Interviewer: How does a small protein grip a site that mixes greasy side chains and cysteines with acidic groups and exposed backbone? That is the problem posed by a GFA family protein from Ruegeria.

The target is: MSCVTCHCDSCRRQCAAPMTTYFGVRDGQWCWTGEAPKTFNSSPGVERCFCPNCGTPISFRSQSMSDVLHLYVATLEDPNQLEPTLHVAHEEKLHWLKLGDDLPTCIGPDYTKVQPLP

The starting 72-residue minibinder is: MEEVKKFLRENKILFMSIDGRGMMGIPKGFAVEKTDEGFKIYSSPSDPEPDFKSKDEKEVIDKLREILKRLN

Modelled complex:
Amino acid sequence: MSCVTCHCDSCRRQCAAPMTTYFGVRDGQWCWTGEAPKTFNSSPGVERCFCPNCGTPISFRSQSMSDVLHLYVATLEDPNQLEPTLHVAHEEKLHWLKLGDDLPTCIGPDYTKVQPLP
Amino acid sequence: MEEVKKFLRENKILFMSIDGRGMMGIPKGFAVEKTDEGFKIYSSPSDPEPDFKSKDEKEVIDKLREILKRLN
């Protein structure tokens, strides 16, 4: 799987949204131009990045999958190029959020569900 | 920058633009930056210096086509 929708509290807080969708890349598959993004640790072993100039949430990286950077799909110029296939951390989903998909769900933020793009 | 974005979209390259000044081709690891002095292309994520500069979007697109061939 290359792309998932996450309902966990940390992703919701970083993106100020009821859920967020992300995909993964390996080191060497991406680069940053201009000023480097700022980072912070949202929880033990999880580092998150955002743009200090415009505030955009960009990414996170977990120690449990330290060779993968997870990038938020909404920051793609064409976010319709990737479709999520799974809901993760579904037990943390806001009860009032109603989604019209029938995608599978799993419990917990299992970062192994997102394999890096080839 | 619109012709560069069109080229990337037509070639099914994921790309991301944050802060409006540049974009990154994902997962190919290149970047394009638009400045007042023209466009800069970075074809290696480990090297902060551009390896191509041009004010002409057609030249930028030709260079990107070359880079994408090498990365495939």

Designer: All structures and binding effects here are computed, not measured. The binder's first strand lies along target T75, L76 and E77, with binder I18 and D19 reaching toward target C51. Its later strands face the target loop from Q29 to T33.

Interviewer: Round one makes the binder mutations F15L, S17A, I26K and P45A. What happens?

Designer: Predicted affinity falls sharply. F15 and S17 rest against target E77, and I26 against target F23 and L71; the variant has no reliable pose. Lysine may suit that oily patch poorly, but its effect isn't isolated.

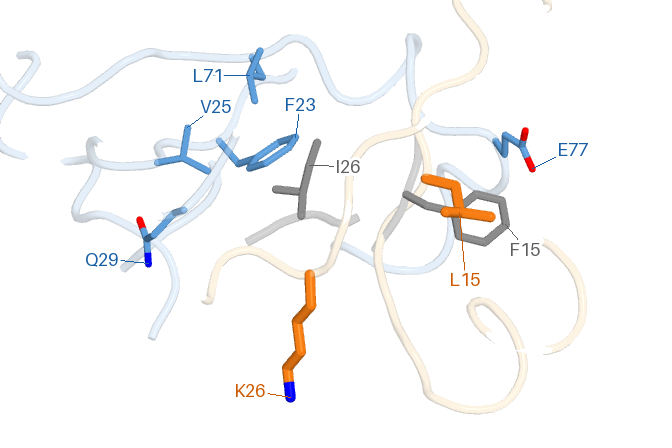
F15L and I26K, old side chains gray and new ones orange, with target F23, L71 and E77 in blue. Dashes in these pictures mark polar contacts in a single prediction; some don't hold up in repeat predictions, and the text doesn't count them.

Interviewer: And S17K, I18M, M24L and Y42H?

Designer: They underperform the start in silico. The set alters I18, nestled against target C51, T56 and I58, and M24, against target C31 and W32. Both stay hydrophobic, so shape may matter, though the new placement is uncertain.

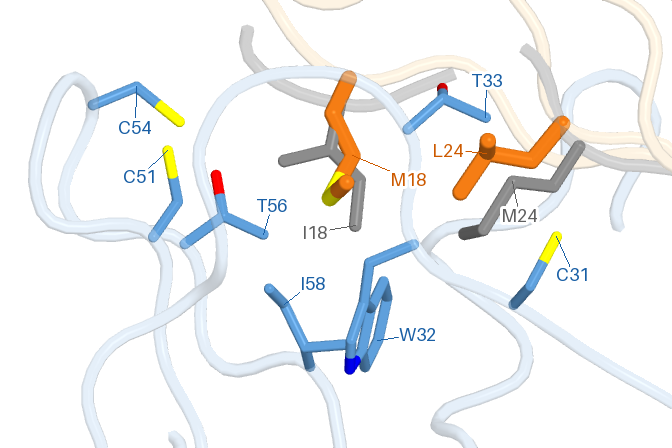
I18M and M24L near target C31, W32, C51 and I58.

Interviewer: What about F15Y, S17E, F30N and P45R?

Designer: The calculation disfavors them. Glutamate at binder position 17 could repel neighboring target E77, but there is no dependable pose to check.

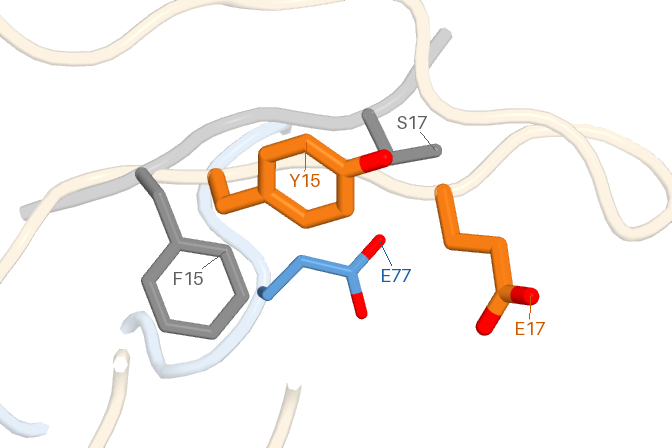
F15Y and S17E overlaid on the earlier pose, beside target E77.

Interviewer: Next, P27V and P45N?

Designer: Predicted affinity rises, making this the current lead. Both are loop positions. P27 leans on target Q29 and L117, whereas valine meets target F23. P45 only grazes the surface, whereas asparagine hydrogen-bonds to the backbone of target W30 and W32 and touches C31. An amide suits exposed backbone, though either mutation could supply the gain.

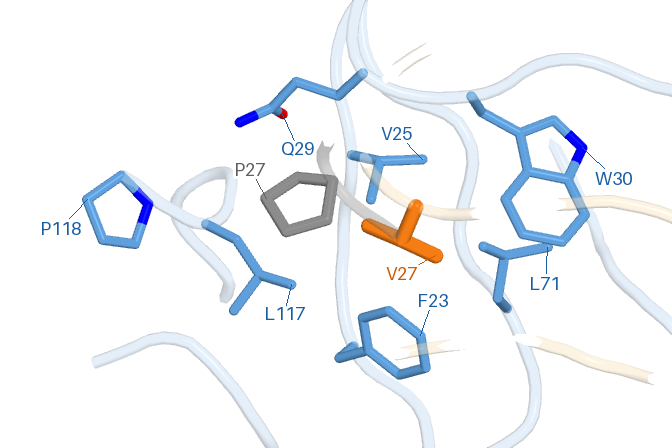
P27V near target F23, Q29 and L117.

Interviewer: What does M16A do?

Designer: It outperforms the current lead in silico and is carried forward. In the first strand, methionine reaches target L71, T75 and L76; alanine touches only T75. Binder S17 gains a backbone hydrogen bond to target T75, and binder K5 a salt bridge to target E77, while binder G29 loses its bond to target Q29. The smaller side chain plausibly lets the strand settle closer.

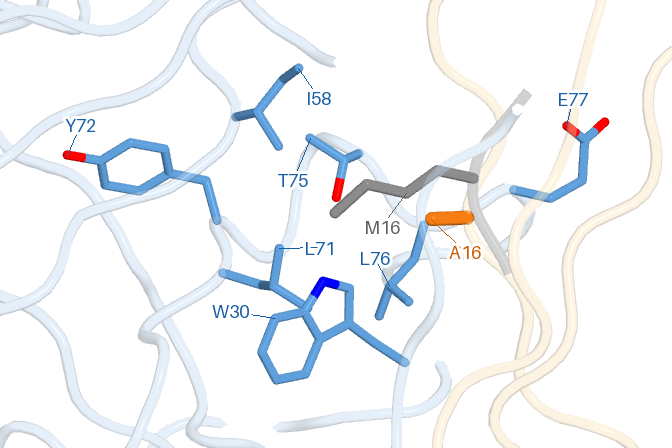
M16A near target L71, T75 and L76.

Interviewer: Then K5R, I26V, G29P and F30M?

Designer: They are far inferior by the score, with no trustworthy pose. Shortening I26 could weaken its contact with target F23, and proline could distort the binder's third strand.

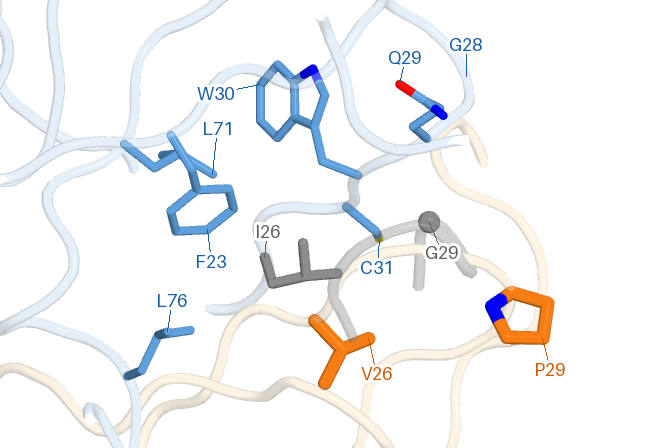
I26V and G29P near target F23, Q29 and W30.

Interviewer: How about S17V with K28V?

Designer: Predicted affinity is about level, so the current lead stays. V17 keeps the backbone bond to target T75 and adds packing against target E77, which binder K5 gives up. Binder position 28 remains peripheral.

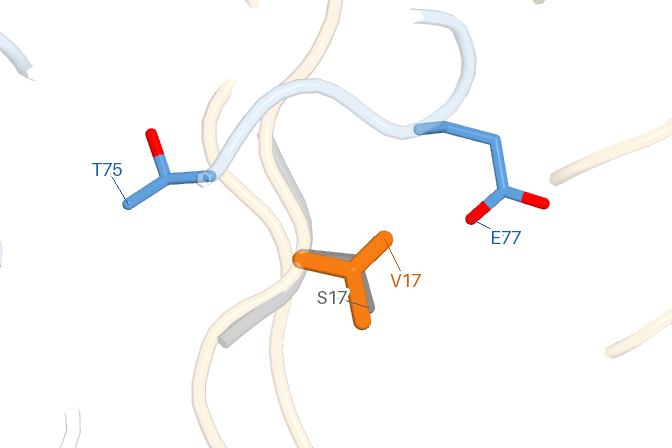
S17V beside target T75 and E77.

Interviewer: F15L with F30N?

Designer: The pair is strongly disfavored by the calculation and can't be placed reliably. F15 lies against target E77 and bonds to its backbone, while F30 merely skims target C31. These rings might support the interface, the binder's fold, or both.

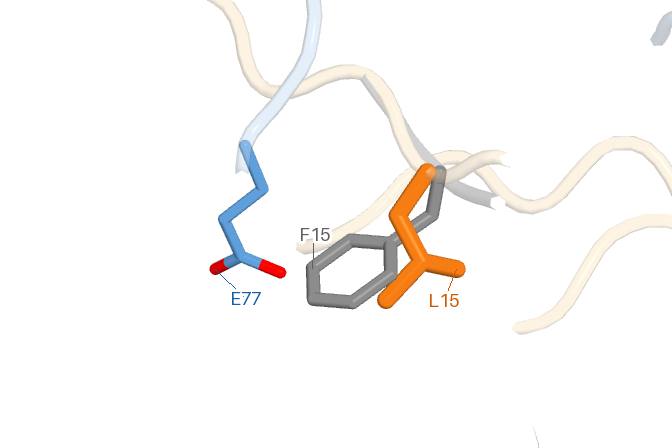
F15L beside target E77.

Interviewer: Round nine brings I18E, R21E, A31K and S43A.

Designer: Predicted affinity falls steeply, and the pose is unresolved. Charges replace I18, by target I58, and A31, by target C31 and T33. Reversing R21 also presumably turns its salt bridge with target E35 into repulsion.

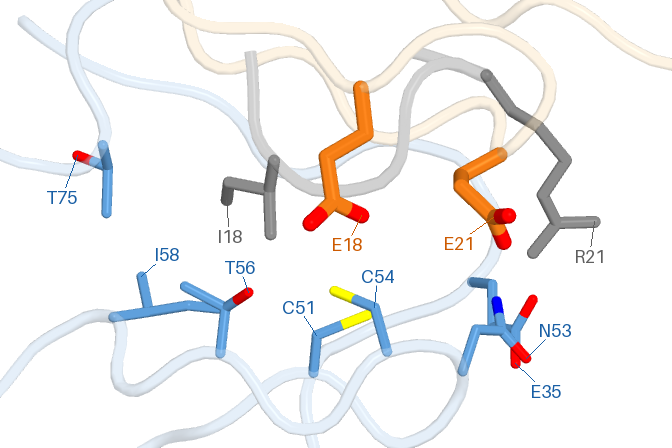
I18E and R21E overlaid on the earlier pose, near target E35, C51 and I58.

Interviewer: What about V32A?

Designer: It underperforms badly in silico, leaving no credible pose. V32 only brushes target T33, so contacts don't explain this. Valine favors strands and may brace the binder's third one.

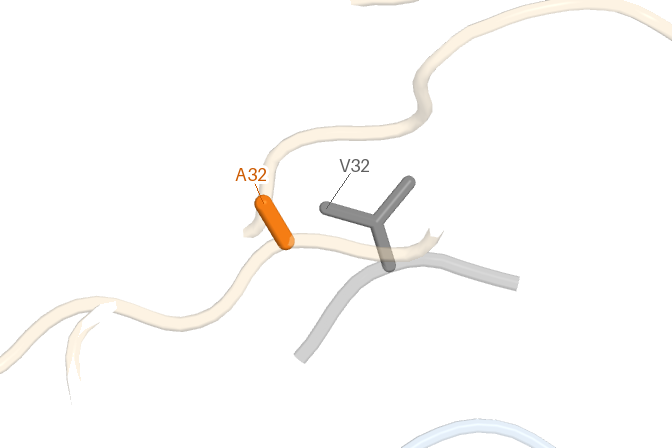
The binder mutation V32A in close-up.

Interviewer: And F15M, A16Y, E33V and S44I?

Designer: The calculation heavily disfavors them. Tyrosine may crowd the spot where A16 meets target T75. But residues touching target E77 and T33 change too, and the new geometry is unclear.

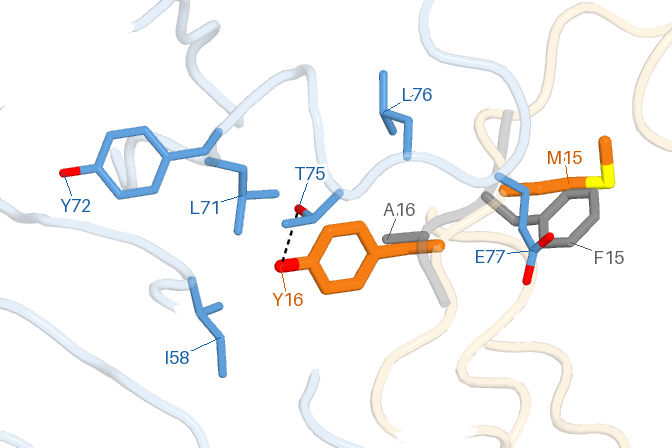
A16Y and F15M near target T75, L76 and E77.

Interviewer: How do A16L and D19E fare?

Designer: They are much inferior by the score. Leucine adds contact with target L76, and new hydrogen bonds appear elsewhere. However, D19 fits against target C51 and C54 and bonds to N53, whereas the longer glutamate scarcely meets C54. Binder I26 also leaves target F23. Extra bulk may shift the whole fit.

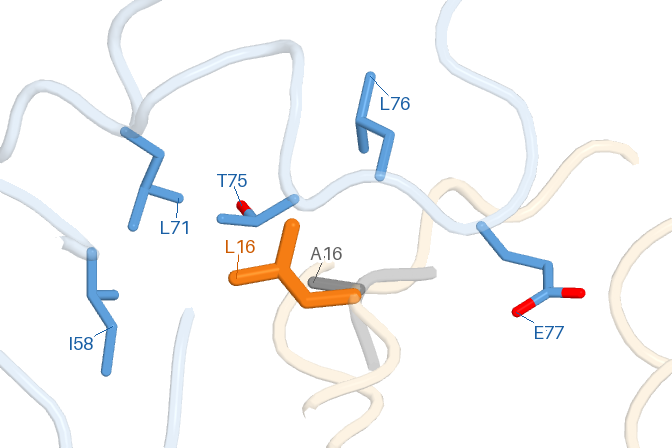
A16L near target T75 and L76.

Interviewer: Next, G29Y, F30L, Y42F and N45E?

Designer: Predicted affinity falls a long way, with no convincing pose. N45E removes the amide that bonds to target W30 and W32, and Y42F removes a hydroxyl from the ring by target T33 and G34. Either could contribute, as could bulk replacing glycine.

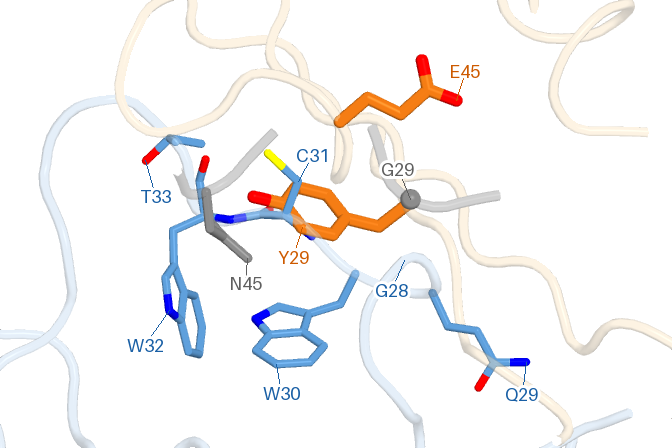
G29Y and N45E overlaid on the earlier pose, along target G28 to T33.

Interviewer: What of A16M, S17N, V27E and S44D?

Designer: This set underperforms in silico. Methionine regains target L71 and L76, and N17 bonds to target E77. Yet E27 loses valine's contact with target L117, and binder D19 loses target C51 and N53. The gains apparently don't cover the losses.

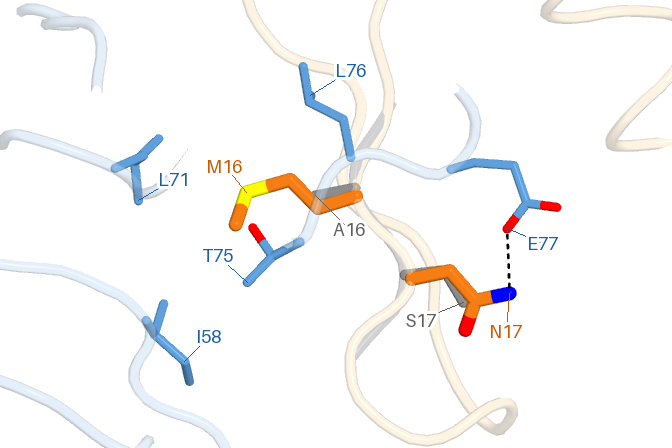
A16M and S17N near target L71, T75 and E77.

Interviewer: R9A with D19E?

Designer: That is strongly disfavored by the calculation, and its placement is doubtful. Alanine can't keep the salt bridge from helical R9 to target E77, and glutamate may again fit poorly by the target's cysteines.

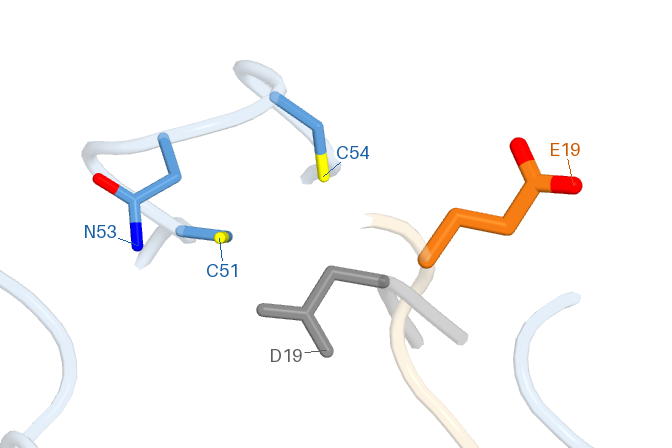
D19E near target C51, N53 and C54.

Interviewer: R21D with V27M?

Designer: Predicted affinity falls greatly. Methionine keeps target L117 and spreads across target V25, Q29 and W30. But the salt bridges from binder R21 to target E35 and binder K5 to target E77 vanish, as does S17's bond to target T75. Broader packing seems a poor exchange for these polar links.

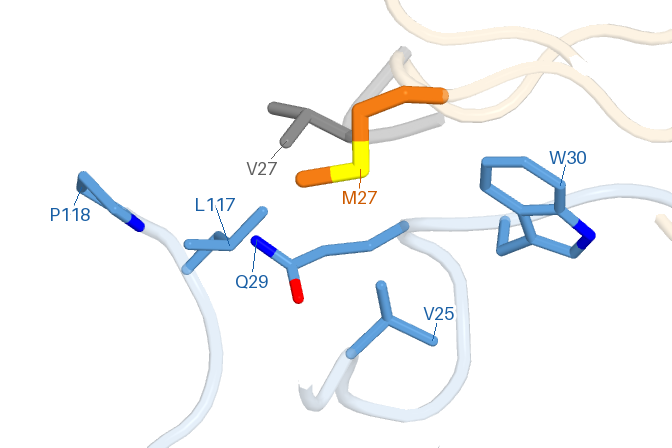
V27M near target V25, W30 and L117.

Interviewer: What does S17V do by itself?

Designer: It is far inferior by the score. Valine again keeps the bond to target T75 and touches target E77, but binder R21 loses its salt bridge to target E35. That loss might explain the difference from the pairing with K28V.

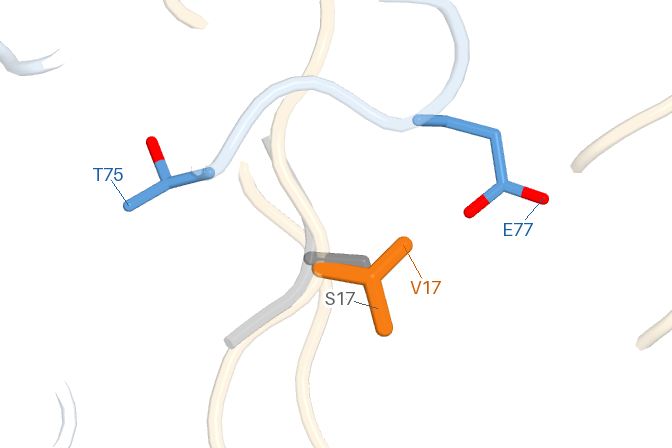
S17V with target T75 and E77.

Interviewer: And V4I, S17V, G22S and L71N together?

Designer: They outperform the current lead in silico and replace it. V17 behaves as before, S22 hardly reaches target T33, and helical I4 and N71 make no lasting target contact. Binder Y42 gains a hydrogen bond to the backbone of target G34. Against that, binder D19 loses its bond to target N53, binder I18 and M24 shed some packing, and binder E33 nears like-charged target E35. The contacts don't clearly explain the gain.

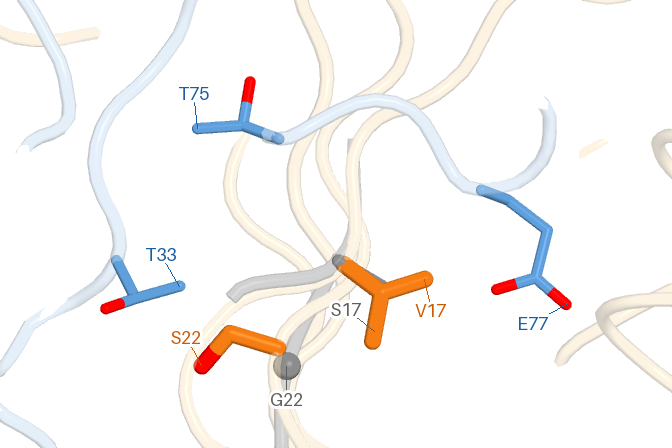
S17V and G22S near target T33, T75 and E77.

Interviewer: Which design is best overall?

Designer: That one, with predicted affinity far above the start and a confidently modelled interface. It carries V4I, M16A, S17V, G22S, P27V, P45N and L71N.

Its sequence is: MEEIKKFLRENKILFAVIDGRSMMGIVKGFAVEKTDEGFKIYSSNSDPEPDFKSKDEKEVIDKLREILKRNN

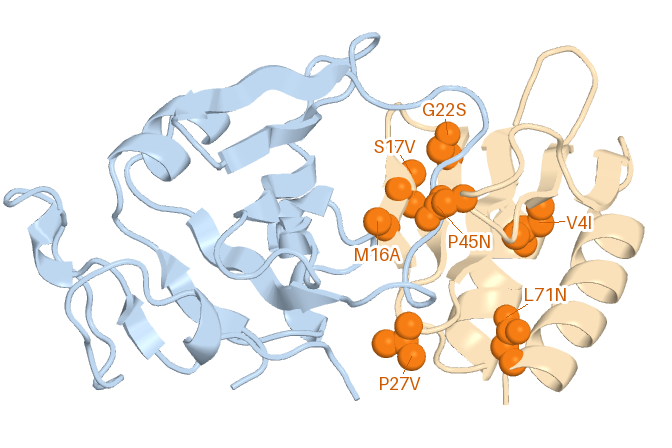
The final complex, target pale blue and binder pale orange, with side chains that differ from the start as orange spheres.

Interviewer: So what does this target want from a binder?

Designer: The predictions favor a strand whose backbone bonds to target T75 and E77, with a small residue at binder position 16; alanine there is the only gain shown in isolation. They favor hydrophobic binder residues around it: F15 against target E77, I18 by target C51 and I58, and I26 on target F23. Binder V27 and N45 are favored as a pair, engaging the target's backbone at Q29, W30 and W32. The best model also keeps a short D19 by the target's cysteines, and positive K5, R9 and R21 facing target E77 and E35.

They argue against trimming binder V32 or adopting S17V alone. Less certainly, since those mutations come in groups, they also argue against bulk at position 16, a longer acid at 19, charges at 18 or 26, and removing the arginines that form salt bridges.